# Reading a minibinder interface, substitution by substitution

The starting design is a 63-residue, three-helix minibinder that sits against a bacterial polymerase nucleotidyl transferase domain-containing protein, mainly using its first two helices.

Target sequence: MVSIFKNDLLSLSNTQLVNKYYLSGGSFALDDSMHHQIREKVANHFQVDFSKVFLVGSAKLGFSIKPKRRFLPFRDESDIDIVIISQDLYERIWQELYSFERNGGYWEQSHSFKEYHFKGWMRPDKLPLETSFIRTRMWWDFFEGISGSGEFGPYRIRGGLYHSRFFFENYQNQCFEQCRTQLNNENFSN

Starting binder sequence: MSSNVNFSPKFAPLVGYYERLLKIRYGENPSDADVDAFIDYLDDFDDDISDEDLEALREYLRQ

The predicted pose of the binder on its target:
């Protein structure tokens, strides 16, 4: 699996890699029935198109392409990472954050959140934690609820939200380029 | 806060934020395994946090 992916890094475009590895095929961690069911449950909960909800990360690939864990295998302690692409949900949360801040709300991660927000990525781990901002608990309660249900195995399930496919692909392209750099360094250092 | 962990000046103000986020995600009494999973989550693609600060945070949260 990893060896085929490493060959594809050298021969496929970033768009072809996204299409082949994220937008098609099964998942490593979940059989086809569970893979379909988790996508449907998330899509229904957030009222987004099924085609805009998909697994990423090592649960999908069988290995990580993230910094510091690149090419390390999926393991029992790994999360299932789910991407949601939705302009409507993104802009609703954006309006909630704007109103929170306009009404005097403060949160420690506001600068970091806004940096990712510019990149079209709603980092749920950087949202306000004040109890008056209920989106944060609504977000984590849902994902903790499906994690604790056991329906999808022993894994914790976490979500990420992107405004559009453009912004999601931009992040994945950076990960692919880093993978290519590491692979080239390994090949030439041997 | 009685641990011997040191945080960089940039990261120190965020320690309380991450402790609260851990509890939102994993409940009021997270296990050491929950802390480890949380640290792995933060380490995945967040280049804002140094390895030293992440390890210090791990030690702090495991208390």
């Amino acid at each position: 699996m990893v060896s085929i992916f490493k060959n594809d890094l050298l021969s496929l475009s970033n768009t072809q890699l996204v299409n082949k590895y994220y937008l098609s095929g099964g998942s490593f961690a979940l059989d086809d029935s569970m893979h379909h069911q988790i996508r449907e449950k998330v899509a229904n909960h957030f009222q987004v198109d099924f085609s805009k909800v998909f697994l990423v990360g090592s649960a999908k690939l069988g290995f990580s392409i993230k910094p510091k864990r690149r090419f390390l295998p999926f393991r029992d302690e790994s999360d299932i990472d789910i991407v949601i692409i939705s302009q409507d949900l993104y802009e609703r949360i954006w309006q909630e954050l704007y109103s929170f801040e306009r009404n005097g709300g403060y949160w420690e991660q506001s600068h970091s959140f806004k940096e990712y927000h510019f990149k079209g990525w709603m980092r749920p781990d950087k949202l306000p934690l004040e109890t008056s901002f209920i989106r944060t608990r609504m977000w984590w309660d849902f994902f903790e609820g499906i994690s604790g249900s056991g329906e999808f195995g022993p894994y914790r399930i976490r979500g990420g939200l992107y405004h559009s496919r453009f912004f999601f692909e931009n992040y994945q392209n950076q990960c692919f380029e880093q993978c290519r750099t590491q692979l080239n360094n390994e090949n030439f250092s041997n | 806060m009685s641990s011997n962990v040191n945080f960089s000046p940039k990261f120190a103000p965020l320690v309380g934020y991450y402790e609260r986020l851990l509890k939102i995600r994993y409940g009021e009494n997270p296990s050491d395994a929950d802390v480890d999973a949380f640290i792995d989550y933060l380490d995945d693609f967040d280049d804002d946090i140094s390895d030293e600060d992440l390890e210090a945070l791990r030690e702090y949260l495991r208390q």

On helix 1, binder L14, Y17, L21, I24 and R25 cover a target surface that includes E108, Q109, D125, L129 and W140. Helix 2 rests Y41 on target D125 and R158, while acidic binder residues pair with target K66, K68 and R156. All structures and binding effects here come from computation, not measurement.

## Trial 1: D43E

Q: Binder D43, on helix 2, forms a salt bridge with target K68. What happens when the acid is lengthened?

A: The substitution is computed to be unfavorable, so the starting design remains the current lead. E43 only grazes K68, and binder D44 loses its bridge to target K66. Loosening at both lysines may outweigh a new hydrogen bond from binder Y26 to target R156.

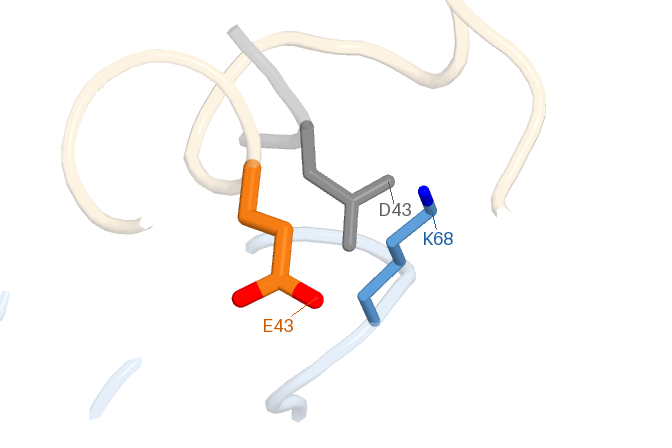
D43E is shown with target K68, with the old side chain gray, the new one orange and target residues blue. Throughout, dashed lines are the polar contacts of just the one model drawn; the discussion ignores those that don't recur across predictions.

## Trial 2: R25M

Q: Binder R25, on helix 1, lies against target W140. How does uncharged methionine compare?

A: It is computed to be strongly favorable, and R25M enters the current lead. M25 still packs on W140, and binder Y26 gains a hydrogen bond to target R158, although binder D44 loses its bridge to that arginine. Methionine probably covers the aromatic ring without bringing positive charge near target R156 and R158.

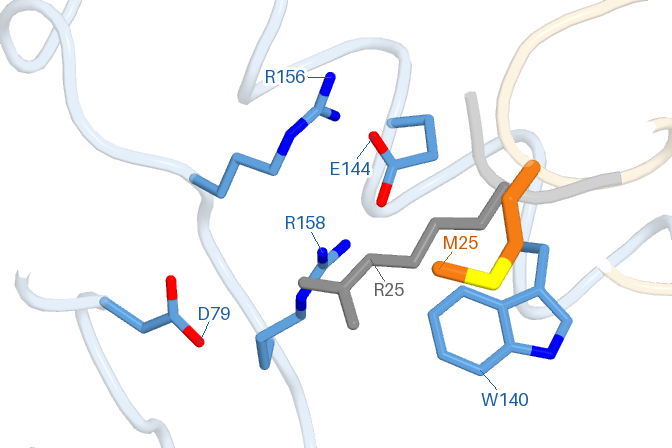
R25M is shown with target W140, E144, R156 and R158.

## Trial 3: Y17E, I24V and Y26P

Q: On helix 1, binder Y17 spans target E108, Q109, D125, K126 and L129, and hydrogen-bonds to the D125 and L127 backbone. Binder I24 touches target L129, R137 and W140, and binder Y26 meets target R156 and R158. What follows from replacing all three?

A: The set is computed to be strongly unfavorable and is dropped. No reliable pose emerges, so no new contacts can be read. Losing the rings, adding an acid near acidic target residues and putting proline in a helix could each contribute.

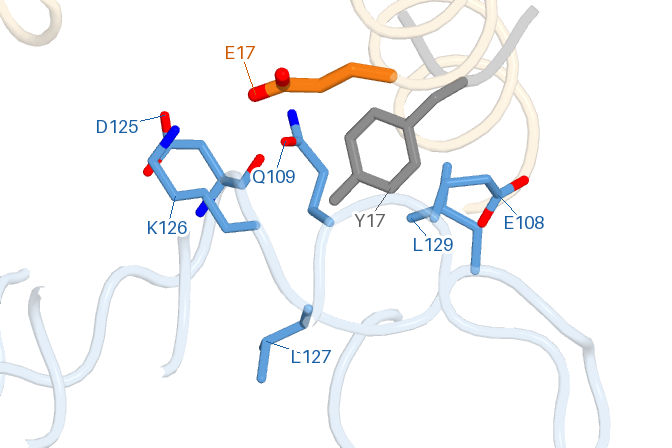
Y17E, laid onto the earlier design's pose, is shown with target E108, Q109, D125, K126, L127 and L129.

## Trial 4: R20V and L21Y

Q: On helix 1, binder R20 bridges to target E108 and touches L129, while binder L21 nestles against target D125, L129 and W140. How do a smaller residue and a larger one fare?

A: Together they are computed to be highly unfavorable, and neither is kept. V20 touches L129 but cannot make the bridge. Y21 adds hydrogen bonds to W140 and the target P124 backbone, yet binder I24 leaves L129. The lost charge pair or crowding by the ring may outweigh those bonds.

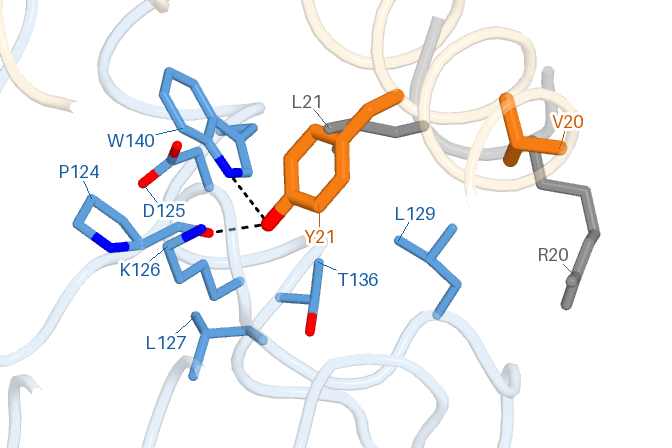
L21Y and R20V are shown with target P124, D125, L129 and W140.

## Trial 5: L14N, Y41R and D47L

Q: Binder L14, on helix 1, contacts target E108 and Q109, and binder Y41, on helix 2, covers target D125, W140 and R158. In the following loop, binder D47 bridges to target R123 but lies near acidic D125. What does exchanging polar and nonpolar character do here?

A: The effect is computed to be strongly unfavorable, leaving the current lead unchanged. The variant has no dependable pose. An arginine facing target R158 is one plausible cause, but the substitutions cannot be separated.

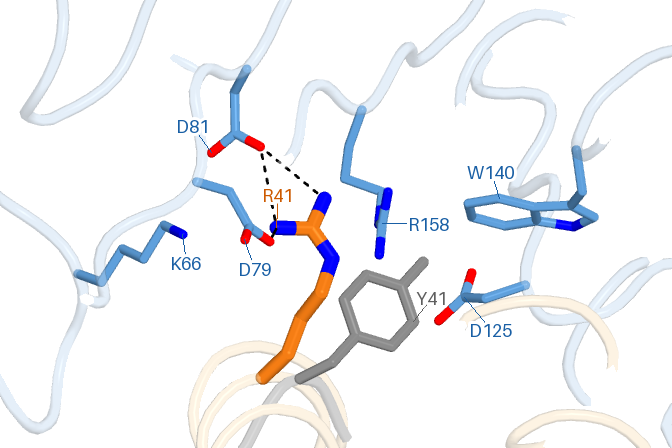
Y41R is shown with target D125, W140 and R158.

## Trial 6: I24T and F45H

Q: Binder I24 contacts target L129, R137 and W140, and binder F45, on helix 2, rests on target W121 and R123. What if both become more polar?

A: The pair is computed to be roughly neutral and is not carried forward. T24 keeps only W140, while H45 trades its packing for a backbone hydrogen bond to R123. Both positions appear tolerant, unless their effects cancel.

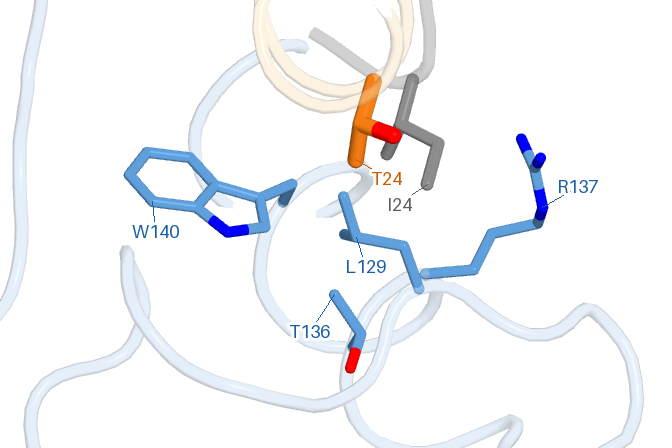
I24T is shown with target L129, R137 and W140.

## Trial 7: Y17E, I24L and D46Q

Q: Binder Y17 hydrogen-bonds to the target backbone at D125 and L127, I24 reaches target L129, R137 and W140, and loop residue D46 has no lasting partner. How does this combination compare?

A: It is computed to be unfavorable, and the current lead stands. E17 touches target E108 and L129 without the backbone bonds, L24 retains only R137, and Q46 finds no partner. Binder R20 also loses its bridge to E108, and binder L14 leaves target Q109. The missing tyrosine is a likely contributor, though it is not isolated.

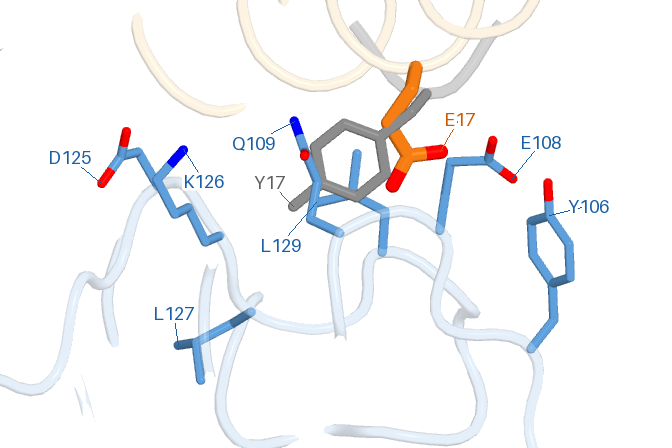
Y17E is shown with target E108, D125, L127 and L129.

## Trial 8: L14I, Y26Q and D43Y

Q: Binder L14 touches target E108 and Q109, binder Y26 engages target R156 and R158, and binder D43 pairs with target K68. What comes of changing these scattered contacts?

A: Predicted binding is essentially unchanged, so none is adopted. I14 just brushes Q109, Q26 hydrogen-bonds to target E144 and R156, and Y43 lies against K68. The new contacts may roughly replace the old.

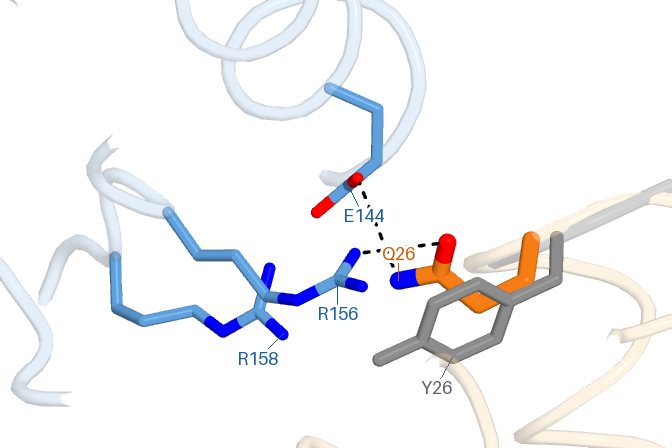
Y26Q is shown with target E144, R156 and R158.

## Trial 9: M25I, Y41D and D46L

Q: Binder M25 and Y41 both contact target W140, with Y41 also reaching target D125 and R158. Binder D46 has no regular contact. How do isoleucine, aspartate and leucine serve?

A: This variant is computed to be strongly unfavorable and is set aside. It yields no trustworthy pose. A short acid at 41 would plausibly uncover W140 and repel D125, though branching at 25 could also matter.

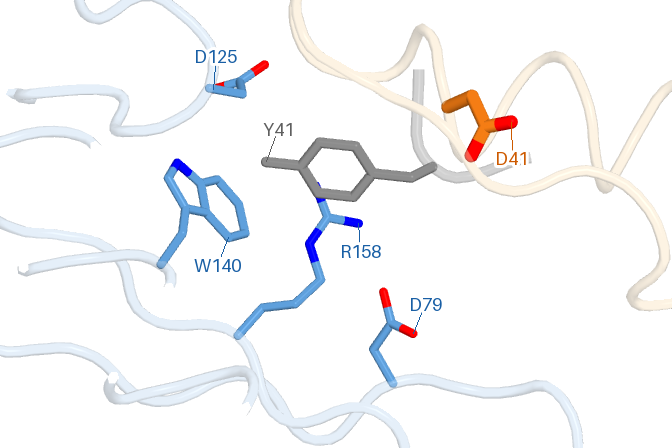
Y41D is shown with target D125, W140 and R158.

## Trial 10: A37R and L42F

Q: On helix 2, binder A37 grazes target R156 and binder L42 grazes target D125. What does extra bulk do?

A: The result is computed to be about neutral, and the current lead is retained. F42 now packs on D125 and R37 on R156. Repulsion between the arginines may offset the added contact.

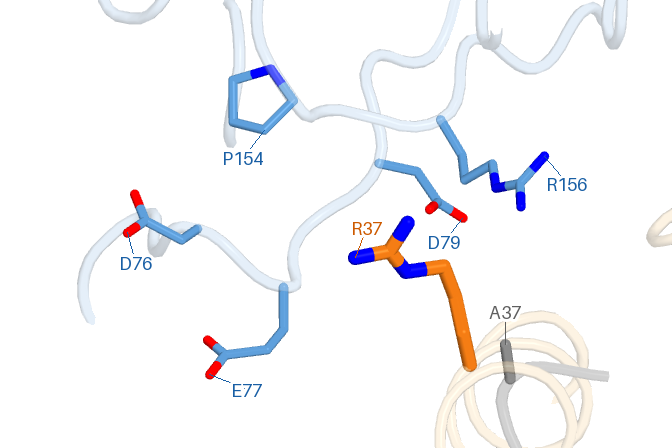
A37R is shown with target D79 and R156.

## Trial 11: L21I

Q: Binder L21 sits among target D125, L129 and W140. How does its isomer compare?

A: On its own, L21I is computed to be highly unfavorable, so leucine stays. I21 barely reaches those residues, binder I24 loses L129, and binder Y41 loses W140. A new bridge from binder D46 to target R123 does not compensate. Branching next to the backbone probably spoils the fit, suggesting that shape matters as well as hydrophobicity.

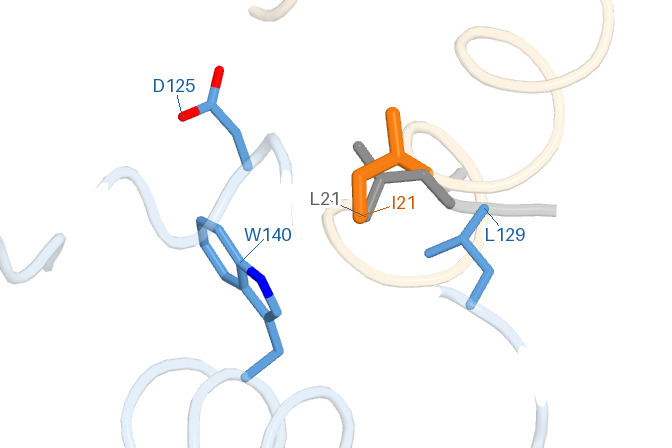
L21I is shown with target D125, L129 and W140.

## Trial 12: K10E, D34E and F45L

Q: Binder K10, in a loop, has no persistent target contact. On helix 2, binder D34 bridges to target R156, and binder F45 leans on target W121 and R123. What is their joint replacement worth?

A: It is computed to be favorable, and all three join the current lead. E10 remains free, E34 only skims R156, and L45 keeps R123. Binder Y26 gains packing on target E144, and binder A37 on R156. The helices may settle more closely, but the contacts do not clearly explain the gain.

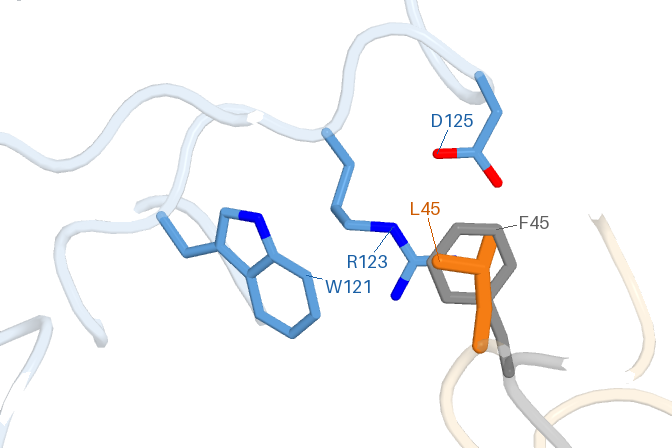
F45L is shown with target W121, R123 and D125.

## Trial 13: D43E

Q: Binder D43 still bridges to target K68. What does glutamate do in this background?

A: Here the substitution is computed to be neutral, and D43 is kept. E43 packs on K68 without the bridge, while binder D44 gains a backbone hydrogen bond to target K66. That may compensate, so the contrast with trial 1 could reflect how neighbors adjust.

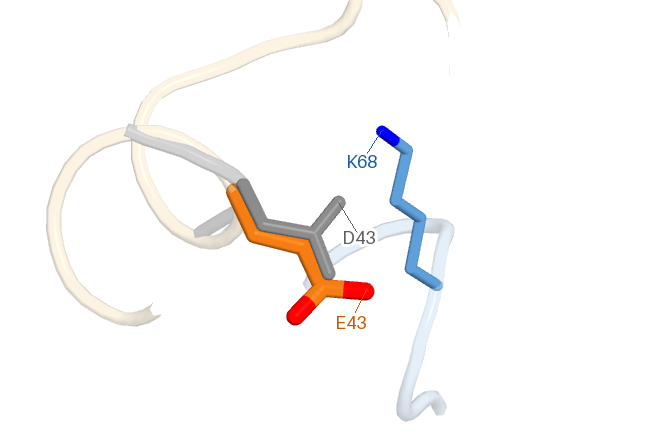
D43E is shown with target K68.

## Trial 14: L45I and D47P

Q: Binder L45 contacts target R123, and loop residue D47 now just brushes target P67. How do a β-branched residue and a proline fare?

A: The pair is computed to be favorable and passes into the current lead. I45 packs on target W121, R123 and D125, with a backbone hydrogen bond to R123, while P47 lightly touches target Y116. Fuller packing, a stiffer loop or both could be responsible.

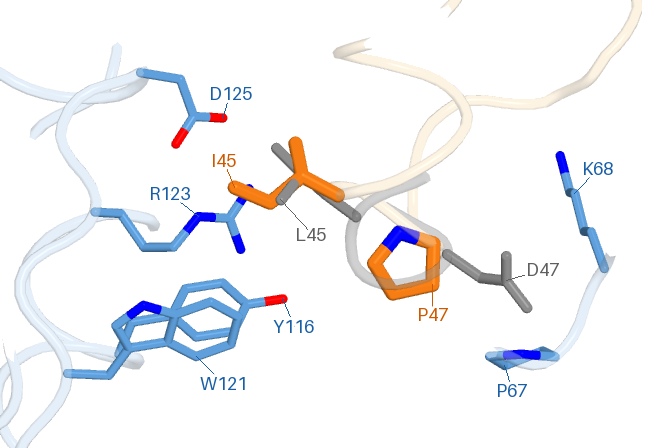
L45I and D47P are shown with target Y116, W121, R123 and D125.

## Trial 15: Y18R and Y41F

Q: Binder Y18, on helix 1, hydrogen-bonds to target Q109, and binder Y41 covers target D125, W140 and R158. What happens when both tyrosines change?

A: Their replacement is computed to be strongly unfavorable and is not kept. F41 preserves the packing, but R18 loses the hydrogen bond and approaches positively charged target K126. Binder L14, I45 and D46 also lose contacts, with target E108, W121 and R123 respectively. Repulsion at 18 seems likely, though the missing hydroxyl at 41 may contribute.

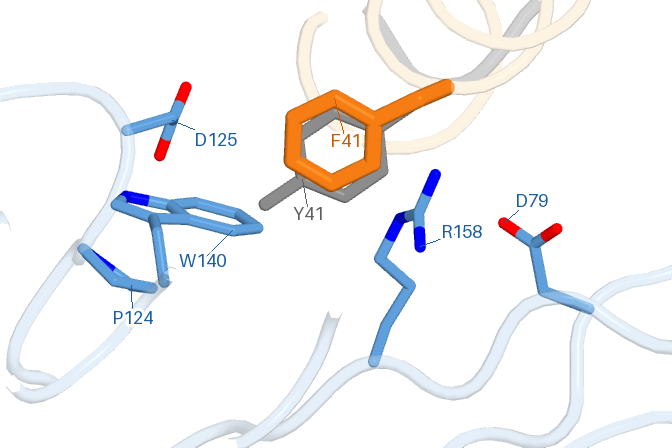
Y41F is shown with target D125, W140 and R158.

## The resulting design

The best design overall comes from trial 14 and carries K10E, R25M, D34E, F45I and D47P. Its modelled interface is confident, and its predicted binding is far better than that of the start.

Final binder sequence: MSSNVNFSPEFAPLVGYYERLLKIMYGENPSDAEVDAFIDYLDDIDPDISDEDLEALREYLRQ

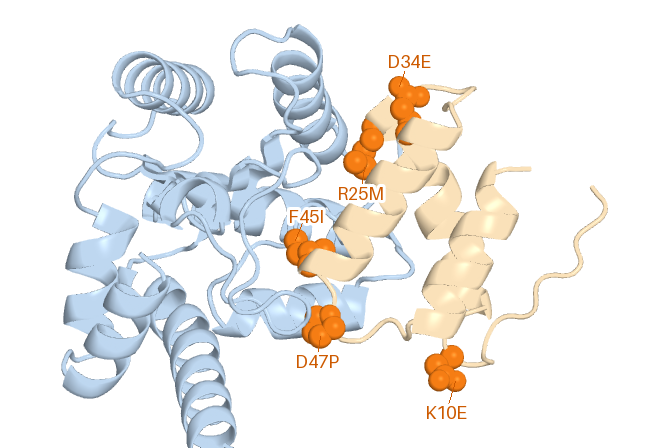
The final complex has the target in pale blue and the binder in pale orange, with side chains that differ from the start as orange spheres.

## What this target wants

The predictions favor a closely fitted nonpolar cluster around target L129 and W140, with leucine at binder position 21 and methionine rather than arginine at 25. Single substitutions support both choices. Grouped substitutions suggest keeping binder Y17 for its bonds to the target backbone, Y18 for target Q109, and Y41 over target D125, W140 and R158.

At the edge, the predictions favor isoleucine at binder position 45, against target W121 and R123, together with proline at 47. The best design also retains acids facing target K66, K68, R123 and K126. Binder positions 24, 26 and 43 appear more flexible in their requirements.

The features to avoid, as predicted, are β-branching at binder position 21 and, less certainly, a bulky ring there, charged residues at 17 or 41, and positive charge beside target K126 or R158.